Substitutions in a nanobody directed at FlgN

The target is the FlgN protein of Desulfuromonas thiophila.

Target sequence: MSDPLTEELQKTLQASLTRYLAMEALLQRLEAALAGPEEALPPLVVELSQAQRILEREEEPVAVLLQQGAALVQHPLARQRQAAMARVLELNRLLLPRINGMMALLSHELKELRDGRTGISGYRSTGASARRERITA

Starting nanobody, numbered sequentially along the chain: QVQLQESGGGLVQAGGSLRLSCAASGNISSINFMGWYRQAPGKEREFVAGIAGRRTYYADSVKGRFTISRDNAKNTVYLQMNSLKPEDTAVYYCAATEISADSSYWGQGTQVTVSS

Computed backbone of the complex, before any changes:
């Protein structure tokens, strides 16, 4: 038996848990891509950037809610959410420097190919894969 | 835009087995996570099992008895439930998530009843 307030809380915690589990899975796909073909990485980096914006937006009110209810942190979904969030934070810490380094390498290789063609010198790339090239402008 | 179709629930005696299925259709190319939640009468909803990429996740209460698997050709996730107990009686919900689009999808639920 549950009242309407308890049911709404469960839906909120369930959505939050699912978002962190999905983010963990995305980070694991990125980890695998770092060992695979270089061209597999950029689409996943776009997906990661989008997912990070979603998490920043959607999870702030959940954190506020959990701070306001001392008993809420004992809810099974809240405990599972906290564990998933901790795993995501650790994966971010370990993987982001590697991802950023590989993207910089890819951007450098693309710049060398463009500069080696016809002599058109372009610091201004129009593609998403040119993030590192923009810091030299 | 994603639809989830659940099947496989029902009545079973304690110690028995059931296999739940959740078929996903629609724009499924960016689904990151699929899994199962359950809610028993008078109890809070809880995570049961999930699969994302090559990694599977299980609640402690079902580890060793339940197995989640995925058939990528059919875009279907299965929950094999063995050694069922009356405490497993609940409505089981399939869920899927596309985190980059902030989209979560849910089935309508399927009843699992385990009699003693």
């Amino acid at each position: 038996m549950s009242d309407p307030l308890t049911e709404e809380l469960q839906k909120t915690l369930q959505a939050s848990l699912t978002r962190y589990l999905a983010m963990e899975a995305l980070l694991q796909r990125l980890e695998a891509a770092l060992a695979g073909p270089e061209e597999a990485l950029p689409p996943l980096v776009v997906e990661l950037s989008q997912a990070q914006r979603i998490l920043e937006r959607e999870e702030e009110p959940v954190a506020v809610l959990l701070q306001q209810g001392a008993a809420l942190v004992q809810h099974p979904l809240a405990r599972q959410r906290q564990a998933a969030m901790a795993r995501v934070l650790e994966l971010n810490r370990l993987l982001l420097p590697r991802i950023n380094g590989m993207m910089a390498l890819l951007s450098h290789e693309l710049k060398e190919l463009r500069d080696g063609r016809t002599g058109i010198s372009g610091y201004r790339s129009t593609g998403a894969s040119a993030r590192r090239e923009r810091i030299t402008a | 835009q994603v639809q989830l179709q659940e099947s496989g629930g029902g009545l079973v005696q304690a110690g028995g087995s059931l296999r739940l299925s959740c078929a996903a259709s629609g724009n499924i190319s960016s689904i990151n996570f699929m899994g199962w939640y359950r809610q028993a009468p008078g109890k809070e909803r809880e995570f049961v099992a999930g699969i994302a990429g090559r990694r599977t996740y299980y609640a402690d209460s079902v580890k060793g008895r339940f197995t989640i698997s995925r058939d990528n050709a059919k875009n279907t996730v299965y929950l094999q439930m063995n050694s069922l107990k009356p405490e497993d009686t609940a409505v089981y919900y399939c869920a899927a998530t596309e985190i980059s689009a902030d989209s979560s999808y849910w089935g309508q639920g399927t009843q699992v009843t385990v009699s003693s």

All structures and binding effects described here are computed predictions, and none has been measured.

The first design makes one change to the binder, S100K in CDR3, and the predicted outcome is a decline in binding. The original serine rests against target E47. Although lysine might seem a natural partner for that glutamate, the variant cannot be placed reliably on the target. The starting sequence remains the working design.

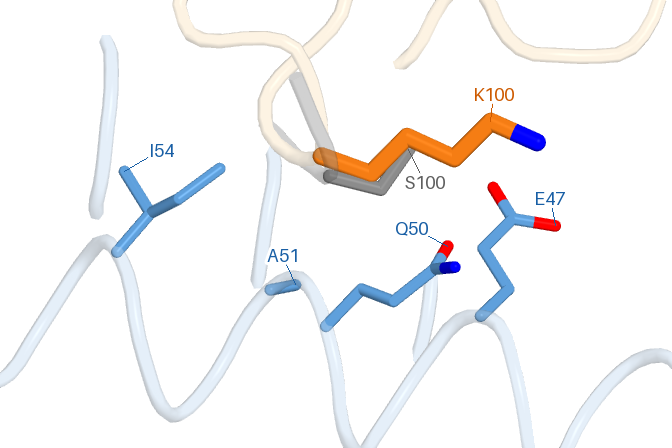
Binder substitution S100K beside target E47, Q50, A51 and I54, with the old side chain in gray, the new one in orange and target residues in blue. Only one of the repeated predictions is pictured each time, with dashes for its possible hydrogen bonds; the text follows the consensus of the predictions, so the two can differ.

For N32T, in CDR1, the prediction is that binding falls. Binder N32 lies against target A22 and hydrogen-bonds to E47, whereas threonine yields no dependable model of the complex. Its shorter, branched side chain may be a poor substitute for the amide, and N32 stays.

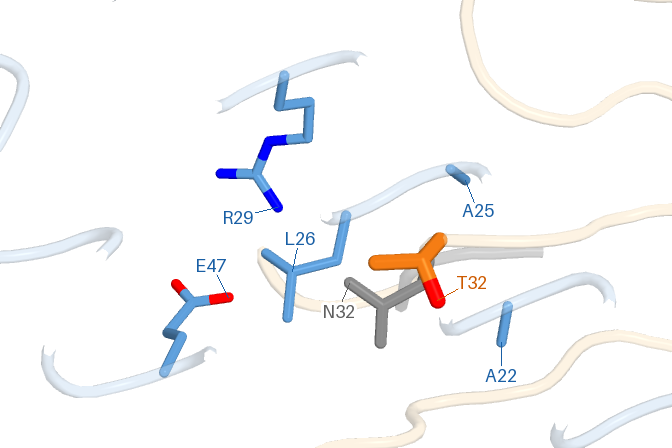
N32T with target A22, A25, L26, R29 and E47.

Carrying S100E, the binder is predicted to bind less well than the working design. The serine beside target E47 becomes a second acid, and no reliable binding arrangement emerges. Repulsion is possible, but since lysine also lowers predicted binding, a preference for a small, uncharged residue fits both results better. Serine is kept.

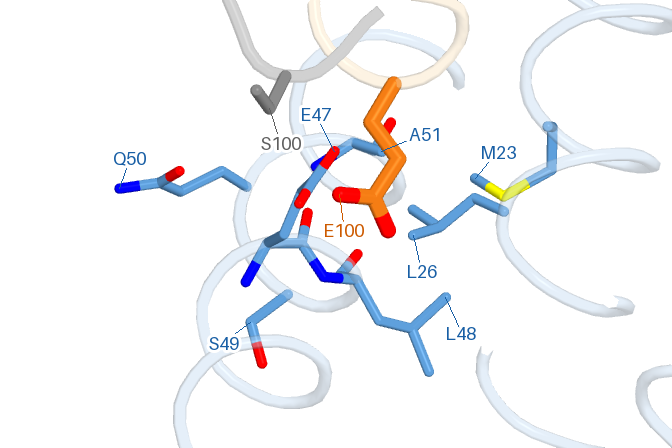
S100E laid onto the earlier pose, near target E47, Q50 and A51.

The next design introduces T97Y in CDR3, and the computed result is a large improvement. Threonine touches target T18 and A22; tyrosine keeps these and reaches R19. Elsewhere, binder R45 gains a salt bridge to target E7 and contact with L77, and binder R55 hydrogen-bonds to target Q28, while some packing by binder F33, E44 and I99 disappears. The gain may owe as much to this resettling as to the ring itself. This becomes the working design.

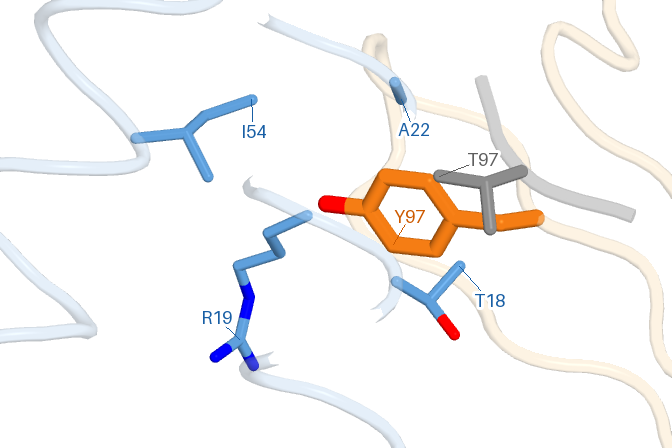
T97Y with target T18, R19, A22 and I54.

With Y57R, in CDR2, predicted binding drops sharply. The binder's tyrosine lies over target L21 and E24 and hydrogen-bonds to Q28. Arginine could in principle pair with E24, yet the variant has no convincing placement, which suggests that nonpolar packing matters more here than complementary charge. The substitution is dropped.

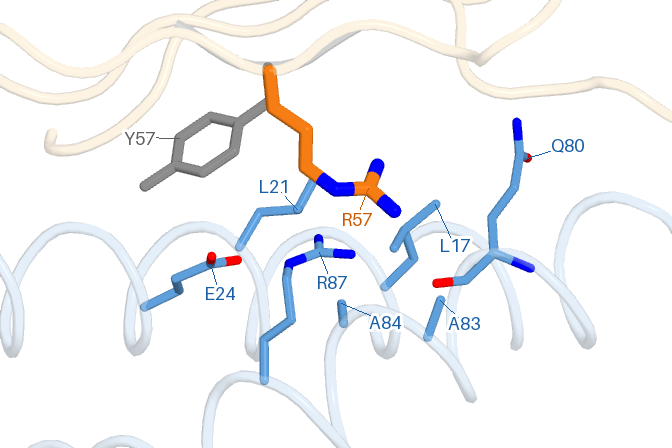
Y57R laid onto the earlier pose, with target L21, E24, Q80 and R87 among the residues drawn.

Bearing Y97A, the binder is expected to bind about as well as the working design. Alanine only grazes target T18 and A22 and gives up R19, but binder F33 returns to A22 and I99 to R19, while a few other contacts lapse. These neighbors may compensate for the missing ring. Tyrosine is thus not essential, and why alanine matches it when threonine does not is unclear from the contacts. Y97 stays.

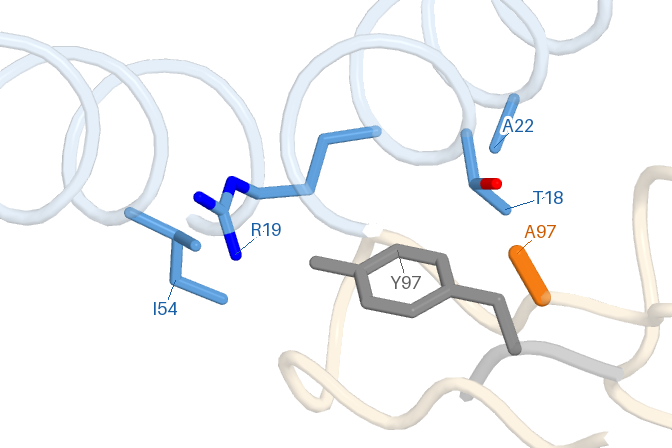
Y97A with target T18, R19, A22 and I54.

Three changes are made together, F33L in CDR1, Y57R and Y97H, and the predicted outcome is a steep decline. The aromatic residues they replace cover a helical stretch of the target, including T18, R19, L21, A22 and E24, and the variant finds no dependable position. Y57R is very damaging alone and could account for this, so little is learned about the other two. None is retained.

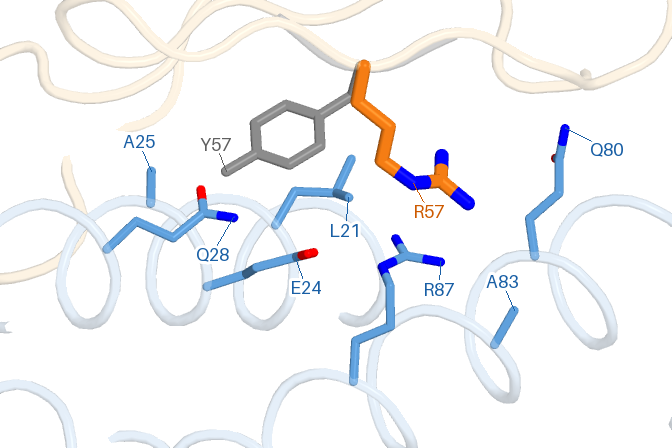
Y57R laid onto the earlier pose, near target L21, E24, A25 and Q28.

For D102N, in CDR3, the prediction is that binding rises substantially. The binder's aspartate forms a salt bridge with target R19 and touches I54, but also sits near the like charge of E58. Asparagine, similar in shape but neutral, keeps the I54 contact and donates a hydrogen bond to E58. Binder R55 also gains a hydrogen bond to the backbone of target Q28. Relieving the repulsion appears to be worth more than the lost salt bridge, and this becomes the working design.

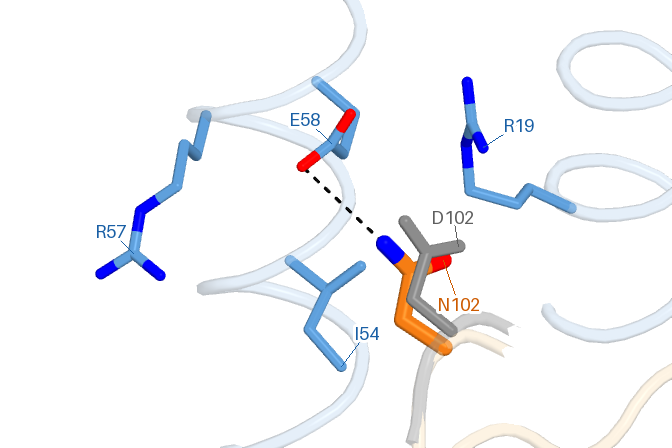
D102N with target R19, I54, R57 and E58.

Carrying Y57W, I99V and S100K, the binder has weaker predicted binding than the working design. Originally, binder Y57 meets target E24, A25 and Q28, I99 lies against A22 and A51, and the S100 backbone hydrogen-bonds to Q50. The variant docks differently, with W57 at target E39, P42 and P43, V99 at M103 and S107, and K100 without a stable partner. S100K is unfavorable alone, but the shift cannot be assigned to one substitution. All three are discarded.

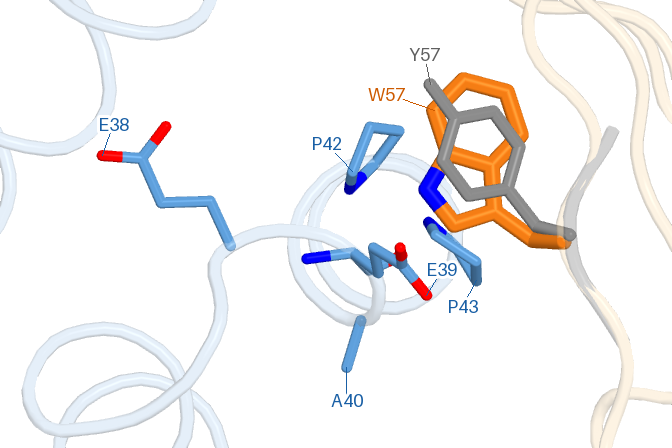
Y57W with the earlier binder laid onto the new pose, beside target E38, E39, A40, P42 and P43.

A single change is made in CDR2, R55T, and the computed outcome is essentially no change in binding. Arginine leans on target Q28 and hydrogen-bonds to its side chain and backbone. Threonine keeps the side-chain bond, while binder Y57 exchanges its own bond to Q28 for bonds to the backbone of target L21 and A25. A long, positive side chain seems dispensable here, but the working design stands.

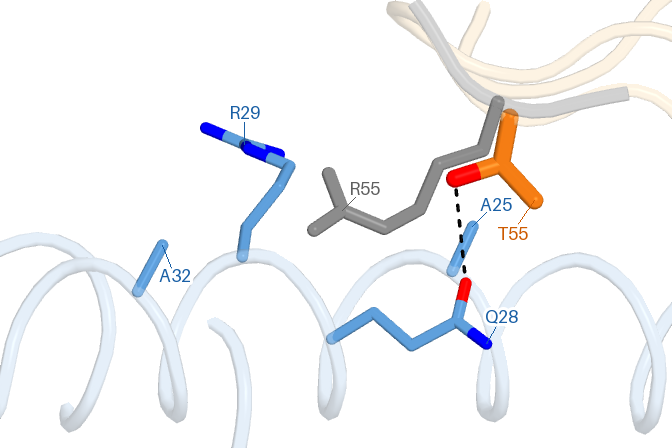
R55T with target A25, Q28, R29 and A32.

With F33E, R55L and A59N, the last in CDR2, predicted binding is far lower. Binder F33 covers target T18, L21 and A22, R55 bonds to Q28, and A59 just brushes Q80; the variant has no trustworthy docking arrangement. A charge placed on the largely nonpolar patch beneath F33 is a plausible cause, though it is not tested separately. The set is rejected.

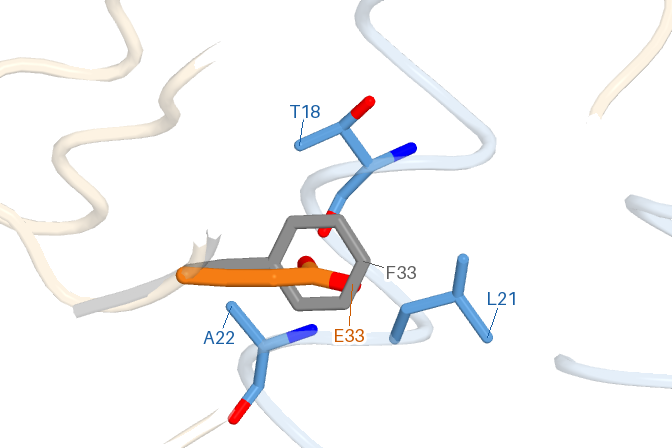
F33E laid onto the earlier pose, with target T18, L21 and A22.

Bearing Y97W, the binder is expected to bind less well than the working design. Tryptophan keeps the tyrosine's contacts with target T18, R19 and A22 and extends to I54, while binder I99 leaves target A22 and meets Q50. The larger ring may crowd its neighbor, so that a wider reach brings no benefit. Tyrosine is retained.

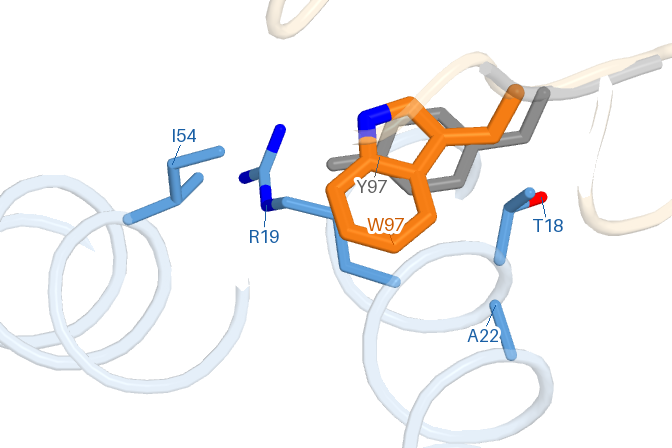
Y97W with target T18, R19, A22 and I54.

The following design combines Y57G, Y97N and I99V, and the predicted result is a large loss of binding. All three shrink side chains that rest on the target: binder Y57 on E24 and A25, Y97 on T18, R19 and A22, and I99 on A22 and A51. The complex can no longer be modelled with confidence. The combined loss of packing is a likely reason, but the individual shares are unknown, and none is carried forward.

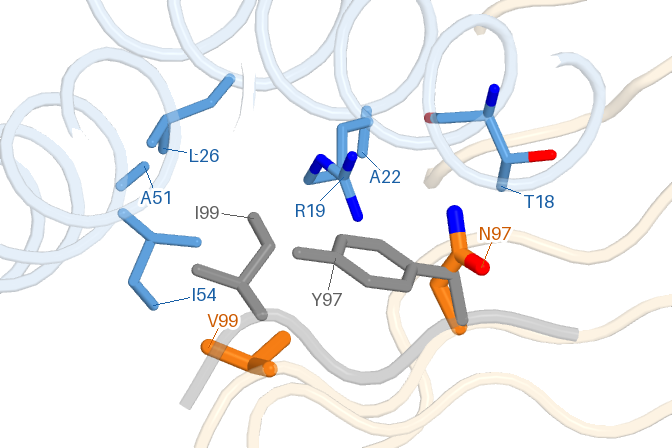
Y97N and I99V laid onto the earlier pose, with target T18, R19, A22, L26, A51 and I54.

For N102L, the prediction is that binding falls steeply. The binder's asparagine touches target I54 and hydrogen-bonds to E58, whereas leucine gives no reliable complex. Leucine is also neutral, but its side chain cannot hydrogen-bond with the charged residues nearby. Together with the aspartate result, this suggests that the position needs polarity without negative charge. N102 stays.

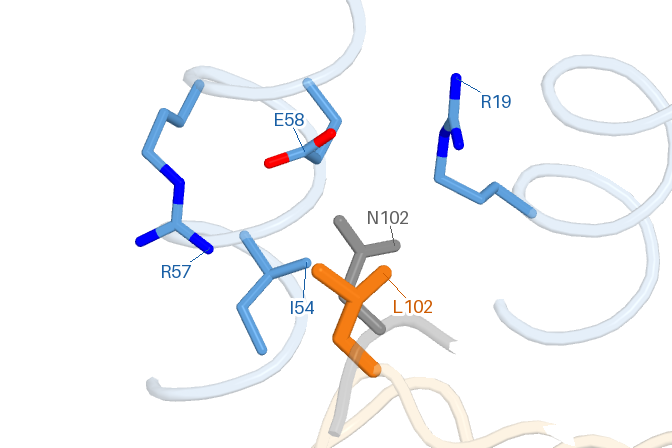
N102L with target R19, I54, R57 and E58.

Carrying N32V, the binder is much impaired in predicted binding relative to the working design. Here N32 only skims target E47, and valine skims A22 and E47. Further away, binder R45 loses target L77 and binder R55 loses its bond to the Q28 backbone. These modest changes hardly explain so large an effect. Valine and threonine both branch close to the backbone, which may disturb CDR1, and asparagine is kept.

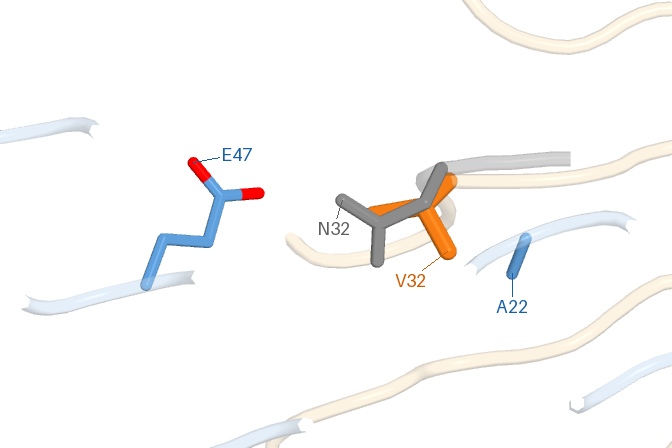
N32V with target A22 and E47.

The substitution F33L is now made alone, and the computed outcome is little or no change in binding. Leucine covers target T18, L21 and A22 just as phenylalanine does, and binder I99 picks up target L26. The patch apparently accepts a sizeable nonpolar side chain whether or not it is aromatic. The working design keeps F33.

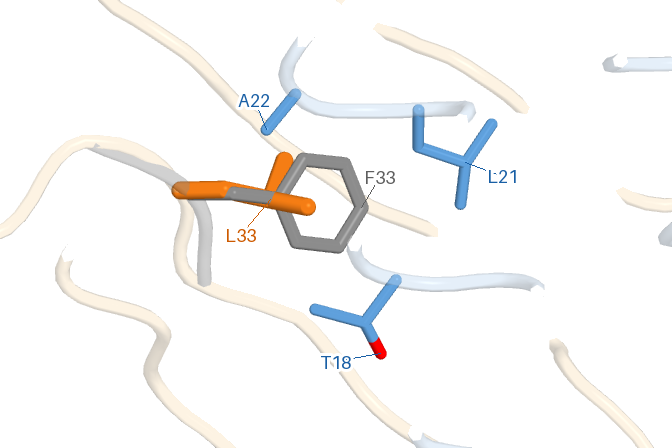
F33L with target T18, L21 and A22.

With R54I, R55T and Y57L, all in CDR2, predicted binding goes up. Binder position 54 has no lasting target contact before or after. T55 gives up the arginine's hydrogen bonds to target Q28 and rests on A25 and Q28. L57 likewise drops the tyrosine's bond to Q28, keeping E24 and A25 and adding L21. Binder F33 reaches target A25 and I99 reaches Q50, while binder R45 loses its salt bridge to E7 and some other contacts. Closer nonpolar packing around target L21 and A25 may explain the gain. R55T alone is neutral and the others are not isolated, so the credit belongs to the set, which is carried forward.

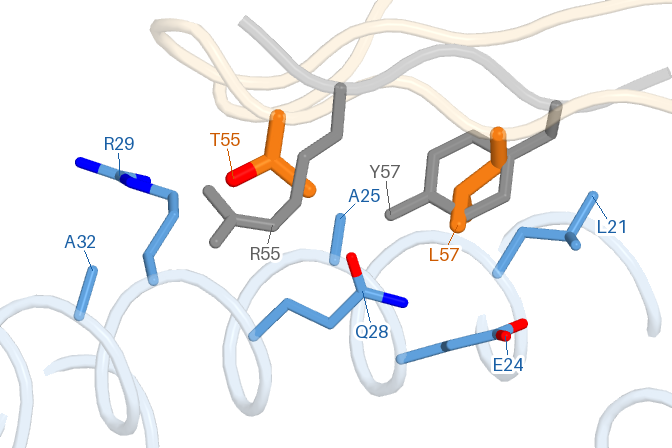
Y57L and R55T with target L21, E24, A25, Q28, R29 and A32.

This design is the best overall. It carries R54I, R55T, Y57L, T97Y and D102N, has a confidently modelled interface, and is predicted to bind far better than the starting nanobody.

Final sequence: QVQLQESGGGLVQAGGSLRLSCAASGNISSINFMGWYRQAPGKEREFVAGIAGITTLYADSVKGRFTISRDNAKNTVYLQMNSLKPEDTAVYYCAAYEISANSSYWGQGTQVTVSS

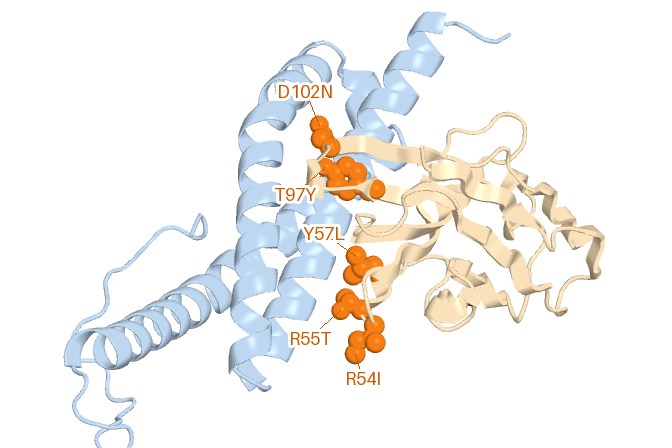
The whole final complex, with the target in pale blue, the binder in pale orange and the side chains that differ from the start as orange spheres.

Taken together, the predictions favor a binder that covers the target's helical face from Q14 to Q28 with mostly nonpolar side chains. Binder position 33 takes phenylalanine or leucine over target T18, L21 and A22. Position 57 suits tyrosine or, alongside I54 and T55 in the binder, leucine, while position 55 accepts threonine as readily as arginine. At position 97 tyrosine is favored over threonine and tryptophan, although alanine does about as well, and the neighboring I99 rests on target Q50 and A51. Binder framework residues Y37, E44, R45, F47 and W106, never varied, complete the interface around target Q10, Q14, L21 and H75 to Q80.

At the polar edges, the predictions favor small, neutral side chains able to hydrogen-bond: binder N32 near target E47, S100 near Q50, and N102 among target R19, I54 and E58. They disfavor threonine or valine at binder position 32, arginine at 57, lysine or glutamate at 100, and aspartate or leucine at 102. A nearby opposite charge on this target is not, in these models, sufficient reason to put a charged residue in the binder.